# Reshaping a minibinder against a haloarchaeal PadR regulator

The surface covered in this study belonged to a PadR family transcriptional regulator from an unclassified Haloarcula. It combined helices, loops and short stretches of strand, with aromatic and aliphatic side chains set among many charged ones. Against it sat a helical minibinder of 70 residues.

Target sequence: MPSQRELLLMLFEESEQHKIEGRTRLQKLVFLVQQLWDQSDSEVFNFEPYDYGPFSADILHELDHMEEDGLIEEQVTRLPKGKKYTYTLTDQGEQYLSETSDVSDGEIGSVVQRVISQFDSMPISRLLEYVYNKFPDYTVNSKL

Starting binder: SLFDNPNSDDDGELVEEFESVTGSLNLSIMDRIRAFREAKGLSAPTFAEIAMILARAYGLTEEEYFEILQ

In silico complex, binder last:
């Protein structure tokens, strides 16, 4: 069972350029890893229904801790209508994962690879369409 | 109200996609949101969520949001 930190670092390591653009995208990728990895009685992150479908506040809290520890970098791009948060794995984060993780070589590592390869290239509208259709209980507004 | 949730940070990735698809259309923001649904083929549940995100980003009222869903 990976820690919250280990799961996030595995996602960043598998992503193109070790970078994930968007908090909504990151939330959905973690959610999909947990849904496809059906080998544990416990969840790494607890997901609840929210405005953007399944959401875990603990992901944001752990990202803050990982940035504080120098394992990732956060960039904020201001847009005419809102912001985009981009997260990039640092060399220190990559080293941390390589030194602590026998877990990445197991089944969870394969699931992370599949989720990234299948979903990280999708436009965000397509990713949301997939998640909302497959997991309708995680949307607040689907019942309006 | 749905628009008063302080824990929701808008993710600009959706706004970028929306502008890429609809930004050149000579339409109101409400009609651009409807056009986005058609262009992407969004199901009703997905559209309700995406429309809420866009309505917040573009400063629409709750009444305007619910009108879009009709």
């Amino acid at each position: 069972m990976p820690s919250q930190r280990e799961l996030l670092l595995m996602l960043f390591e598998e992503s193109e350029q070790h970078k994930i653009e968007g908090r909504t995208r990151l939330q959905k990728l973690v959610f999909l890893v947990q849904q496809l990895w059906d080998q544990s009685d416990s969840e790494v992150f607890n997901f609840e229904p929210y405005d953007y479908g399944p959401f875990s506040a603990d992901i944001l809290h752990e990202l803050d801790h990982m940035e504080e520890d120098g394992l990732i970098e956060e960039q904020v791009t201001r847009l005419p209508k809102g912001k985009k948060y981009t997260y990039t794995l640092t060399d220190q984060g990559e080293q941390y994962l390589s030194e602590t993780s026998d877990v990445s070589d197991g089944e969870i590592g394969s699931v992370v690879q599949r989720v990234i390869s299948q979903f990280d290239s999708m436009p965000i509208s397509r990713l949301l369409e997939y998640v909302y259709n497959k997991f309708p209980d995680y949307t607040v507004n689907s019942k309006l | 109200s749905l628009f008063d949730n302080p824990n929701s940070d808008d993710d600009g990735e959706l706004v970028e996609e929306f502008e890429s698809v609809t930004g050149s259309l000579n339409l109101s923001i409400m009609d651009r949101i409807r056009a986005f649904r058609e262009a992407k083929g969004l199901s009703a549940p997905t559209f309700a969520e995406i429309a809420m995100i866009l309505a917040r980003a573009y400063g629409l009222t709750e009444e305007e949001y619910f009108e879009i869903l009709q």

Every structure and every effect on binding came from a prediction model, and none was measured. Each variant was built on the best design so far, and all substitutions were in the binder.

## The first and third helices

We began with Glu13Arg/Ala48Lys/Glu49Gln. Glu13 had formed a salt bridge with target Arg25 and rested on Ile124, while Ala48 grazed target Asn141. Glu49 had lain against target Tyr132 and Thr139 and hydrogen-bonded to the backbone of Val140 and Asn141.

With these substitutions applied, contact with the target was predicted to weaken greatly. The binder shifted: Arg13 paired with target Glu21, Gln49 bonded to the backbone of target Tyr52, and Lys48 brushed target Leu144. Losing two well-placed carboxylates probably mattered, though no single substitution could be blamed.

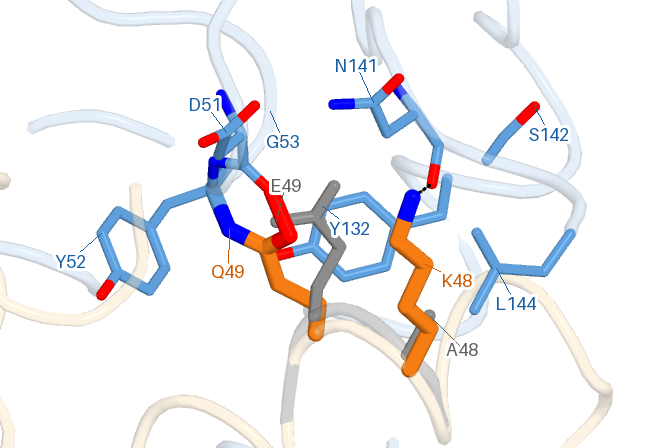
Glu49Gln and Ala48Lys near target Tyr52, Tyr132 and Asn141, with old side chains in gray, new ones in orange and target residues in blue. Each close-up shows one of several predicted models, with close polar atoms joined by dashes; the text counts only contacts that most of the models share.

Next came Glu16Phe/Phe66Tyr. Glu16 had touched target Leu79 and made a salt bridge with Lys84; Phe66, in the fourth helix, hardly reached target Leu144. The model classed this variant as sharply affinity-lowering. It could not place the binder with confidence, so there were no new contacts to interpret. An aromatic ring may have fitted poorly at position 16, but the added hydroxyl at 66 could also have been responsible.

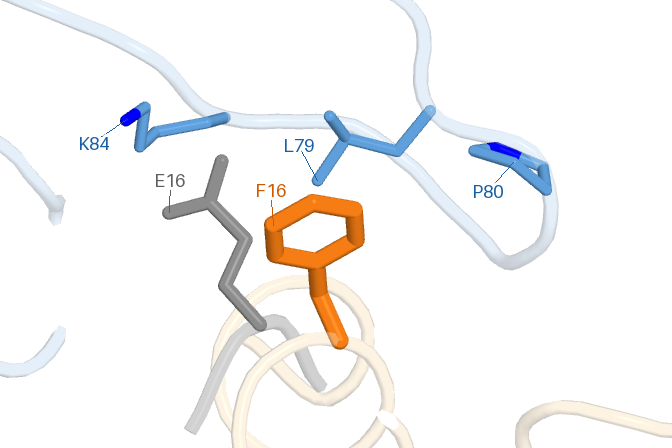
Glu16Phe, laid onto the earlier design's pose, beside target Leu79, Pro80 and Lys84.

## Around target Ser125

Glu17Thr/Phe36Tyr changed two residues that met target Ser125. Glu17 had hydrogen-bonded to its side chain and backbone, and Phe36 had leaned on it from the second helix. Computed against the best design so far, the outcome was strongly negative for binding. Neither new residue kept a stable contact, and fresh interactions elsewhere did not compensate. Threonine was probably too short to replace the glutamate, although Tyr36 may have shared the cost.

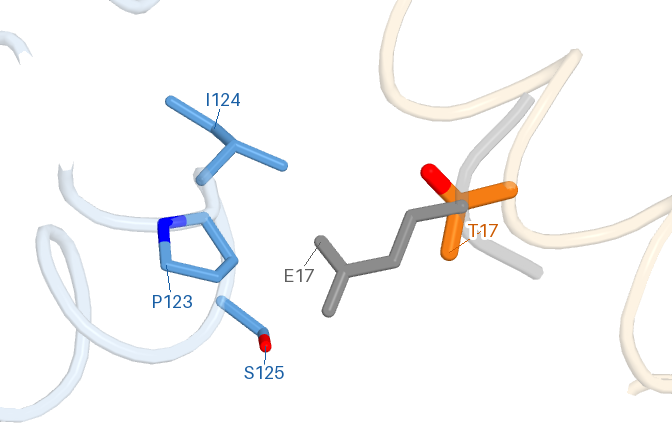
Glu17Thr beside target Pro123, Ile124 and Ser125.

Leu42Lys altered a loop residue that only skimmed target Ser125, Arg126 and Glu129. The thing to know here is that the predicted interaction became much weaker. No reliable pose emerged. Such light contacts did not explain so large an effect; perhaps leucine supported the loop's shape, or the new charge sat badly near target Arg126.

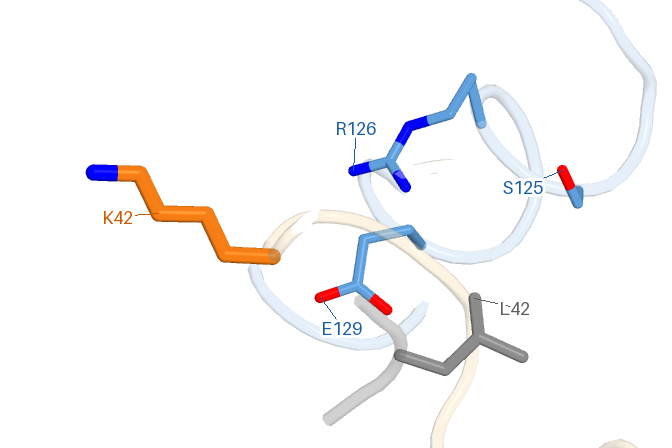
Leu42Lys, laid onto the earlier design's pose, near target Ser125, Arg126 and Glu129.

## Position 13 and the edges of the interface

Glu13Asp shortened the side chain that paired with target Arg25 and touched Ile124. Predicted binding afterward was, tentatively, unchanged. Aspartate kept both contacts and added a salt bridge to target Lys84, while the binder's Ser43 lost hydrogen bonds to target Glu129 and Asn133. Either acid seemed to suit this basic patch, and we stayed with glutamate.

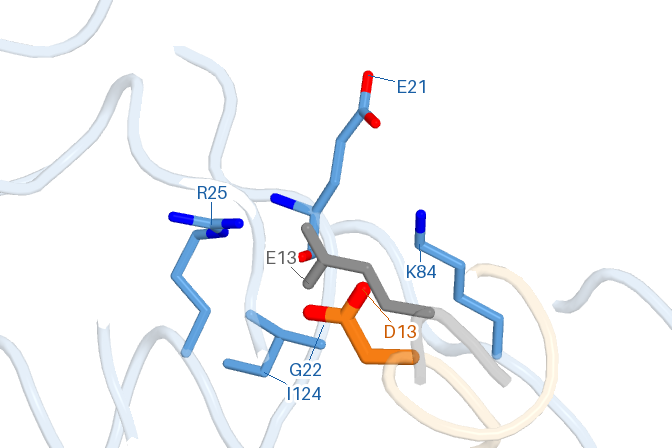
Glu13Asp among target Arg25, Lys84 and Ile124.

Leu2Ile/Tyr65Leu changed residues near the binder's two ends, each only just reaching target Leu144. With the pair applied, contact with the target was expected to persist about as before. Ile2 had no lasting contact and Leu65 remained marginal, as one might expect so far out on the rim. Neither was kept.

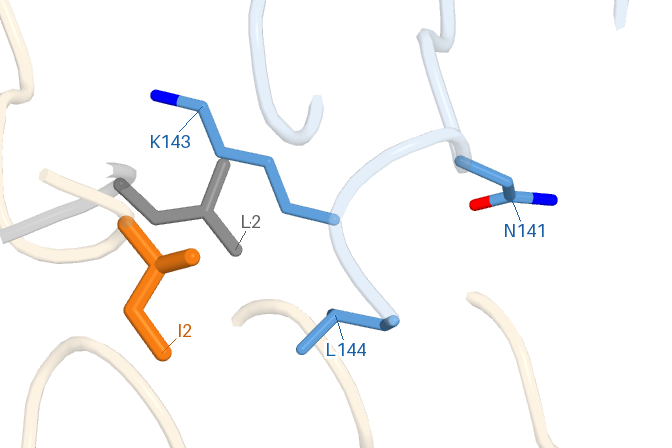
Leu2Ile near target Asn141, Lys143 and Leu144.

In Asp10Tyr/Ala48Ser, the original aspartate had brushed target Tyr52 and Lys83, and the alanine target Asn141. The variant was predicted to be roughly affinity-preserving. Tyr10 settled against target Gly82 and Ser48 grazed Lys143, but the binder's Asn5 and Glu49 slipped off target Tyr50 and Thr139, respectively. Gains and losses may have cancelled, and the design stayed as it was.

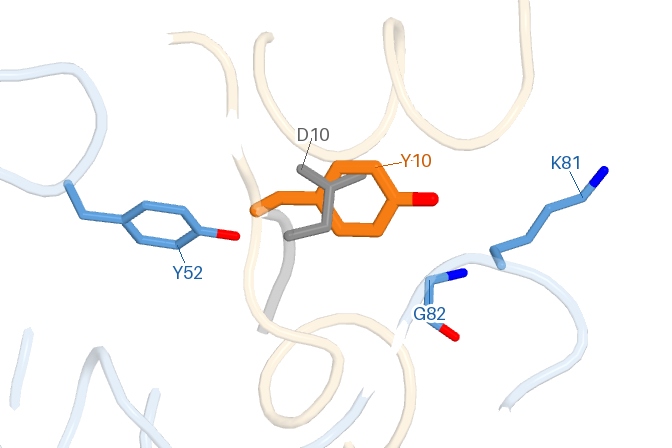
Asp10Tyr near target Tyr52, Lys81 and Gly82.

Glu13Gly/Val15Thr/Ala48Glu removed the side chain that met target Arg25 and Ile124, and changed two that lightly touched target Lys81 and Asn141. Compared with the best design so far, the computed outcome was negative for binding. Thr15 rested on target Lys81 and Glu48 stayed peripheral, while Gly13 scarcely reached target Ile124. The missing salt bridge was a plausible cause, as was glycine's tendency to loosen a helix.

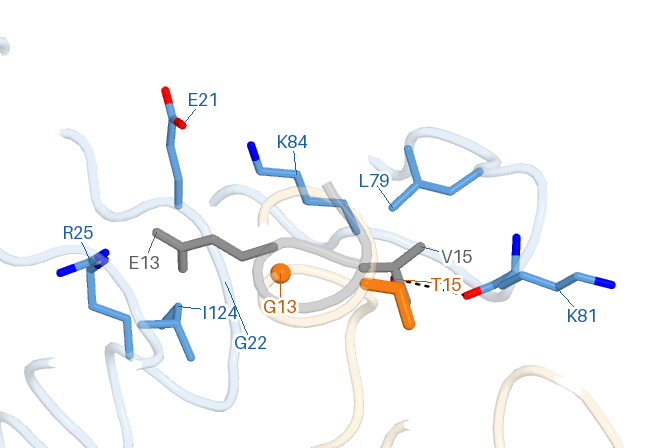
Glu13Gly and Val15Thr near target Arg25, Lys81 and Ile124.

Glu13Gln/Lys40Asp neutralized the partner of target Arg25 and reversed the charge of Lys40, whose backbone had bonded to target Arg126. The point to take away is that the modelled interaction weakened. Gln13 still touched target Ile124 but traded its salt bridge for a hydrogen bond to the backbone of Glu21. Asp40 kept its backbone bond and gained one to target Ser125. This again suggested a need for negative charge at 13, without clearing Asp40.

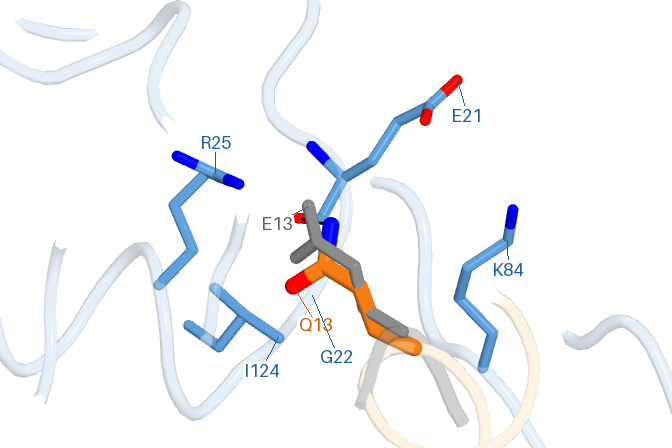
Glu13Gln near target Glu21, Arg25 and Ile124.

## Along the target's Ser125 to Tyr132 helix

Pro45Arg replaced a proline early in the third helix that made only glancing contact with target Ser142. Predicted binding after this substitution was, tentatively, improved. Arg45 lay against target Tyr132 and Pro136, and the binder's Thr46 gained a hydrogen bond to target Asn133. Arginine's long chain and flat guanidinium group suit ring surfaces, and probably covered ground that proline could not reach. This became the best design so far.

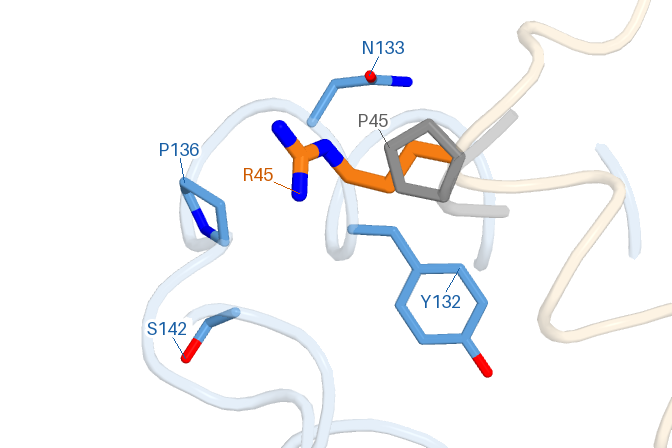
Pro45Arg near target Tyr132, Asn133 and Pro136.

On that background we tested Glu17Val. The glutamate had been hydrogen-bonding to the backbone of target Ile124 and Ser125, and to the serine's hydroxyl. With valine in its place, contact was predicted to weaken greatly. Val17 only grazed target Ile124, and the binder's Leu14, Phe36 and Ile50 lost their contacts with that pair of target residues. Like threonine, valine is short and branched, and the likely lesson was that this site needed glutamate's reach and its hydrogen-bond acceptors.

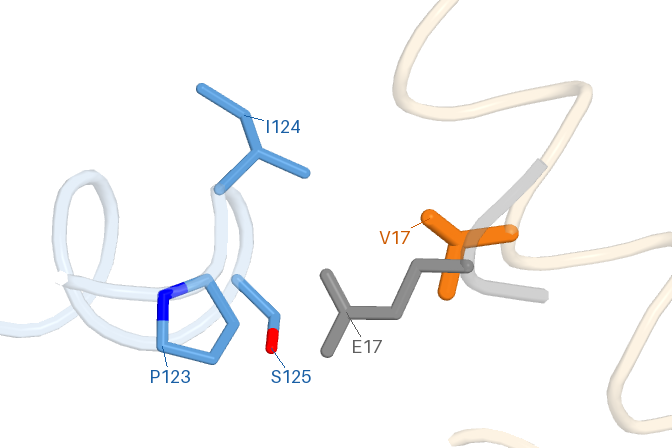
Glu17Val beside target Pro123, Ile124 and Ser125.

In Val15Ser/Lys40Arg, the valine had been brushing target Lys81, and the lysine bonding through its backbone to target Arg126. The model marked this variant as affinity-enhancing. Ser15 moved against target Lys81, and Arg40 lay along target Arg126 while keeping the backbone bond. The binder's Asp10 and Asp11 gained hydrogen bonds to target Lys83 and Thr24, respectively, although Glu13 lost its salt bridge in this model. Closer contact at both sites may have helped, and both substitutions were carried forward.

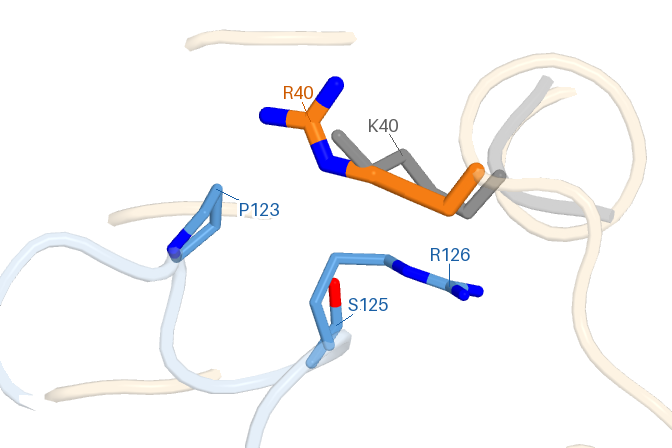
Lys40Arg near target Pro123, Ser125 and Arg126.

## Around target Tyr52 and the neighboring patches

Asp9Glu/Met52Arg/Ala57Leu changed three residues that by then made only faint contacts: Asp9 with target Thr24 and Tyr52, Met52 with target Asn141, and Ala57 with target Lys81. Computed against the best design so far, the outcome was positive for binding.

Glu9 hydrogen-bonded to target Thr24, rested on Tyr52 and Phe55, and formed a salt bridge with Lys28. Arg52 paired with target Asp51 and bonded to its backbone, while the backbone of Leu57 bonded to target Lys81. The binder's Asp10 also moved onto target Gly22 and Arg23. Longer side chains meeting opposite charges offered a likely explanation, though the credit could not be divided. All three were kept.

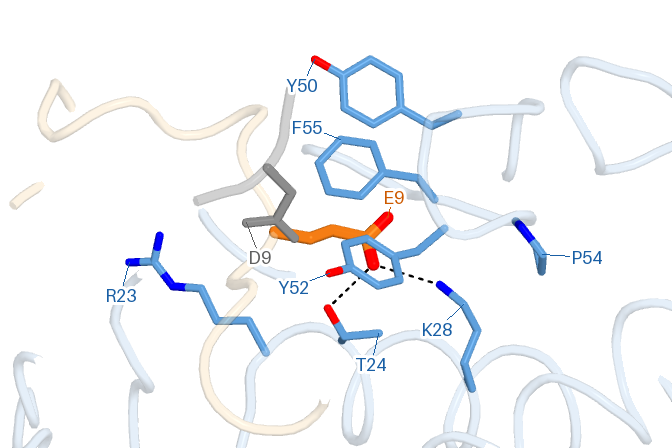
Asp9Glu among target Thr24, Lys28, Tyr52 and Phe55.

Leu42Tyr/Glu49Tyr introduced two aromatic rings. Leu42 had come to rest on target Ser125, and Glu49 touched target Tyr132 and Thr139 while hydrogen-bonding to Asn141. What matters here is that the predicted interaction weakened. Tyr42 bonded to target Ser125, and Tyr49 spread over target Tyr52, Leu128, Tyr132 and Thr139, but left Asn141. The binder shifted, and Glu9 lost its salt bridge to target Lys28. The extra bulk may have gained local contact at the expense of the wider fit.

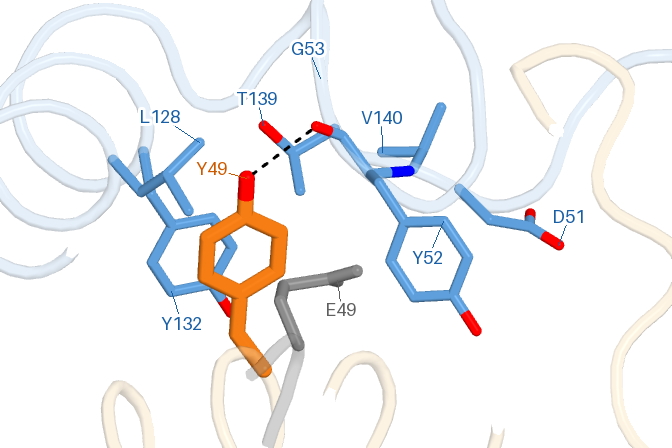
Glu49Tyr among target Tyr52, Leu128, Tyr132 and Thr139.

In Leu2Ser/Glu16Leu/Ile50Leu, Leu2 had no consistent partner, Glu16 met target Leu79 and Lys84, and Ile50 touched target Ser125 and Leu128. Predicted binding was, tentatively, about the same. Ser2 stayed free, Leu16 kept only target Leu79, and Leu50 only target Ser125. The salt bridge at 16 thus seemed dispensable, which argued against its loss alone explaining the earlier phenylalanine variant. We kept none of these substitutions.

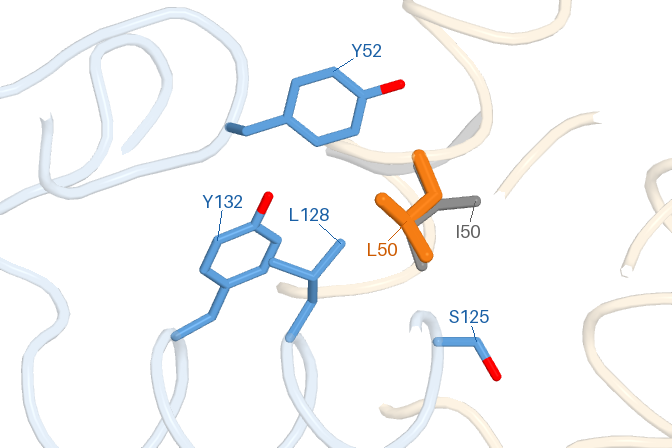
Ile50Leu near target Ser125, Leu128 and Tyr132.

Glu13Arg/Arg45Glu reversed two charges. Glu13 was again paired with target Arg25, also touching Lys84 and Ile124, and Arg45 lay on target Tyr132 and Pro136. With both applied, contact with the target was expected to weaken greatly. Arg13 bonded to the backbone of target Glu21 but sat close to the positive Arg25, and Glu45 held no steady contact. Repulsion at one site and lost packing at the other probably both contributed.

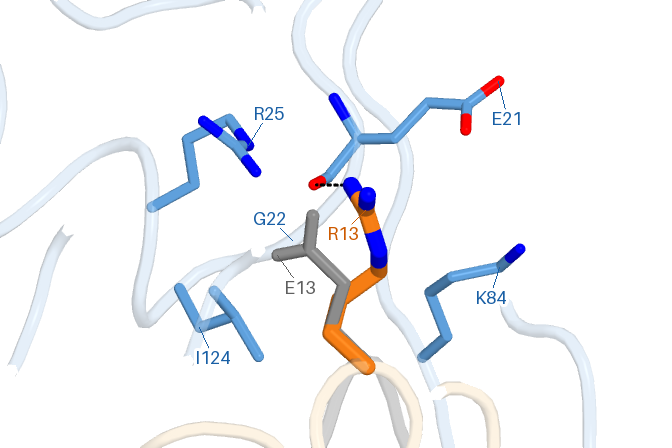
Glu13Arg near target Glu21, Arg25 and Lys84.

## The interface as a whole

The best design overall carried Asp9Glu/Val15Ser/Lys40Arg/Pro45Arg/Met52Arg/Ala57Leu. It was predicted to bind far better than the starting design, with a confidently modelled interface.

Final binder: SLFDNPNSEDDGELSEEFESVTGSLNLSIMDRIRAFREARGLSARTFAEIARILARLYGLTEEEYFEILQ

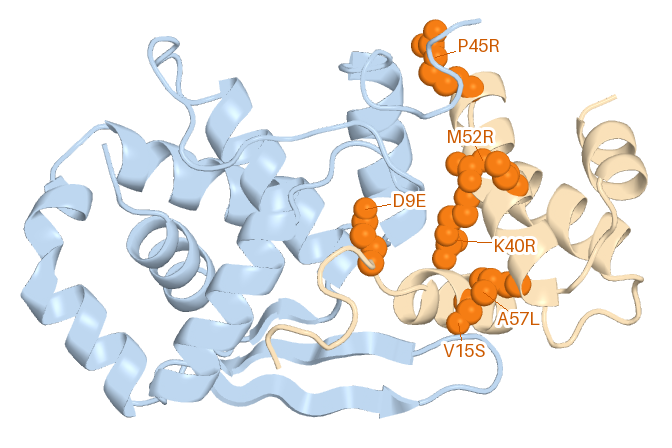
The whole final complex, with the target in pale blue, the binder in pale orange and side chains that differ from the start as orange spheres.

The predictions favored, first, glutamate at binder position 17, bonding to target Ile124 and Ser125, and an acid of either length at 13, facing target Arg25. They favored arginine at 45, over target Tyr132 and Pro136, the one gain traced to a single substitution. Glu9 near target Lys28, Arg52 near target Asp51, and Ser15, Arg40 and Leu57 were favored as members of groups. Glu49 and the nonpolar Leu42 and Phe36 were best left in place, while positions 2, 16, 50 and 65 tolerated the particular aliphatic or small replacements tried.

The models disfavored short branched residues at 17, lysine at 42, and every variant that removed the negative charge at 13 or 49, although those always carried other substitutions too. New aromatic side chains at 16, 42 or 49 also appeared only in variants predicted to bind less well. Overall, the predictions favored a binder that met this target's charges with opposite ones, using side chains long enough to reach without disturbing the pose.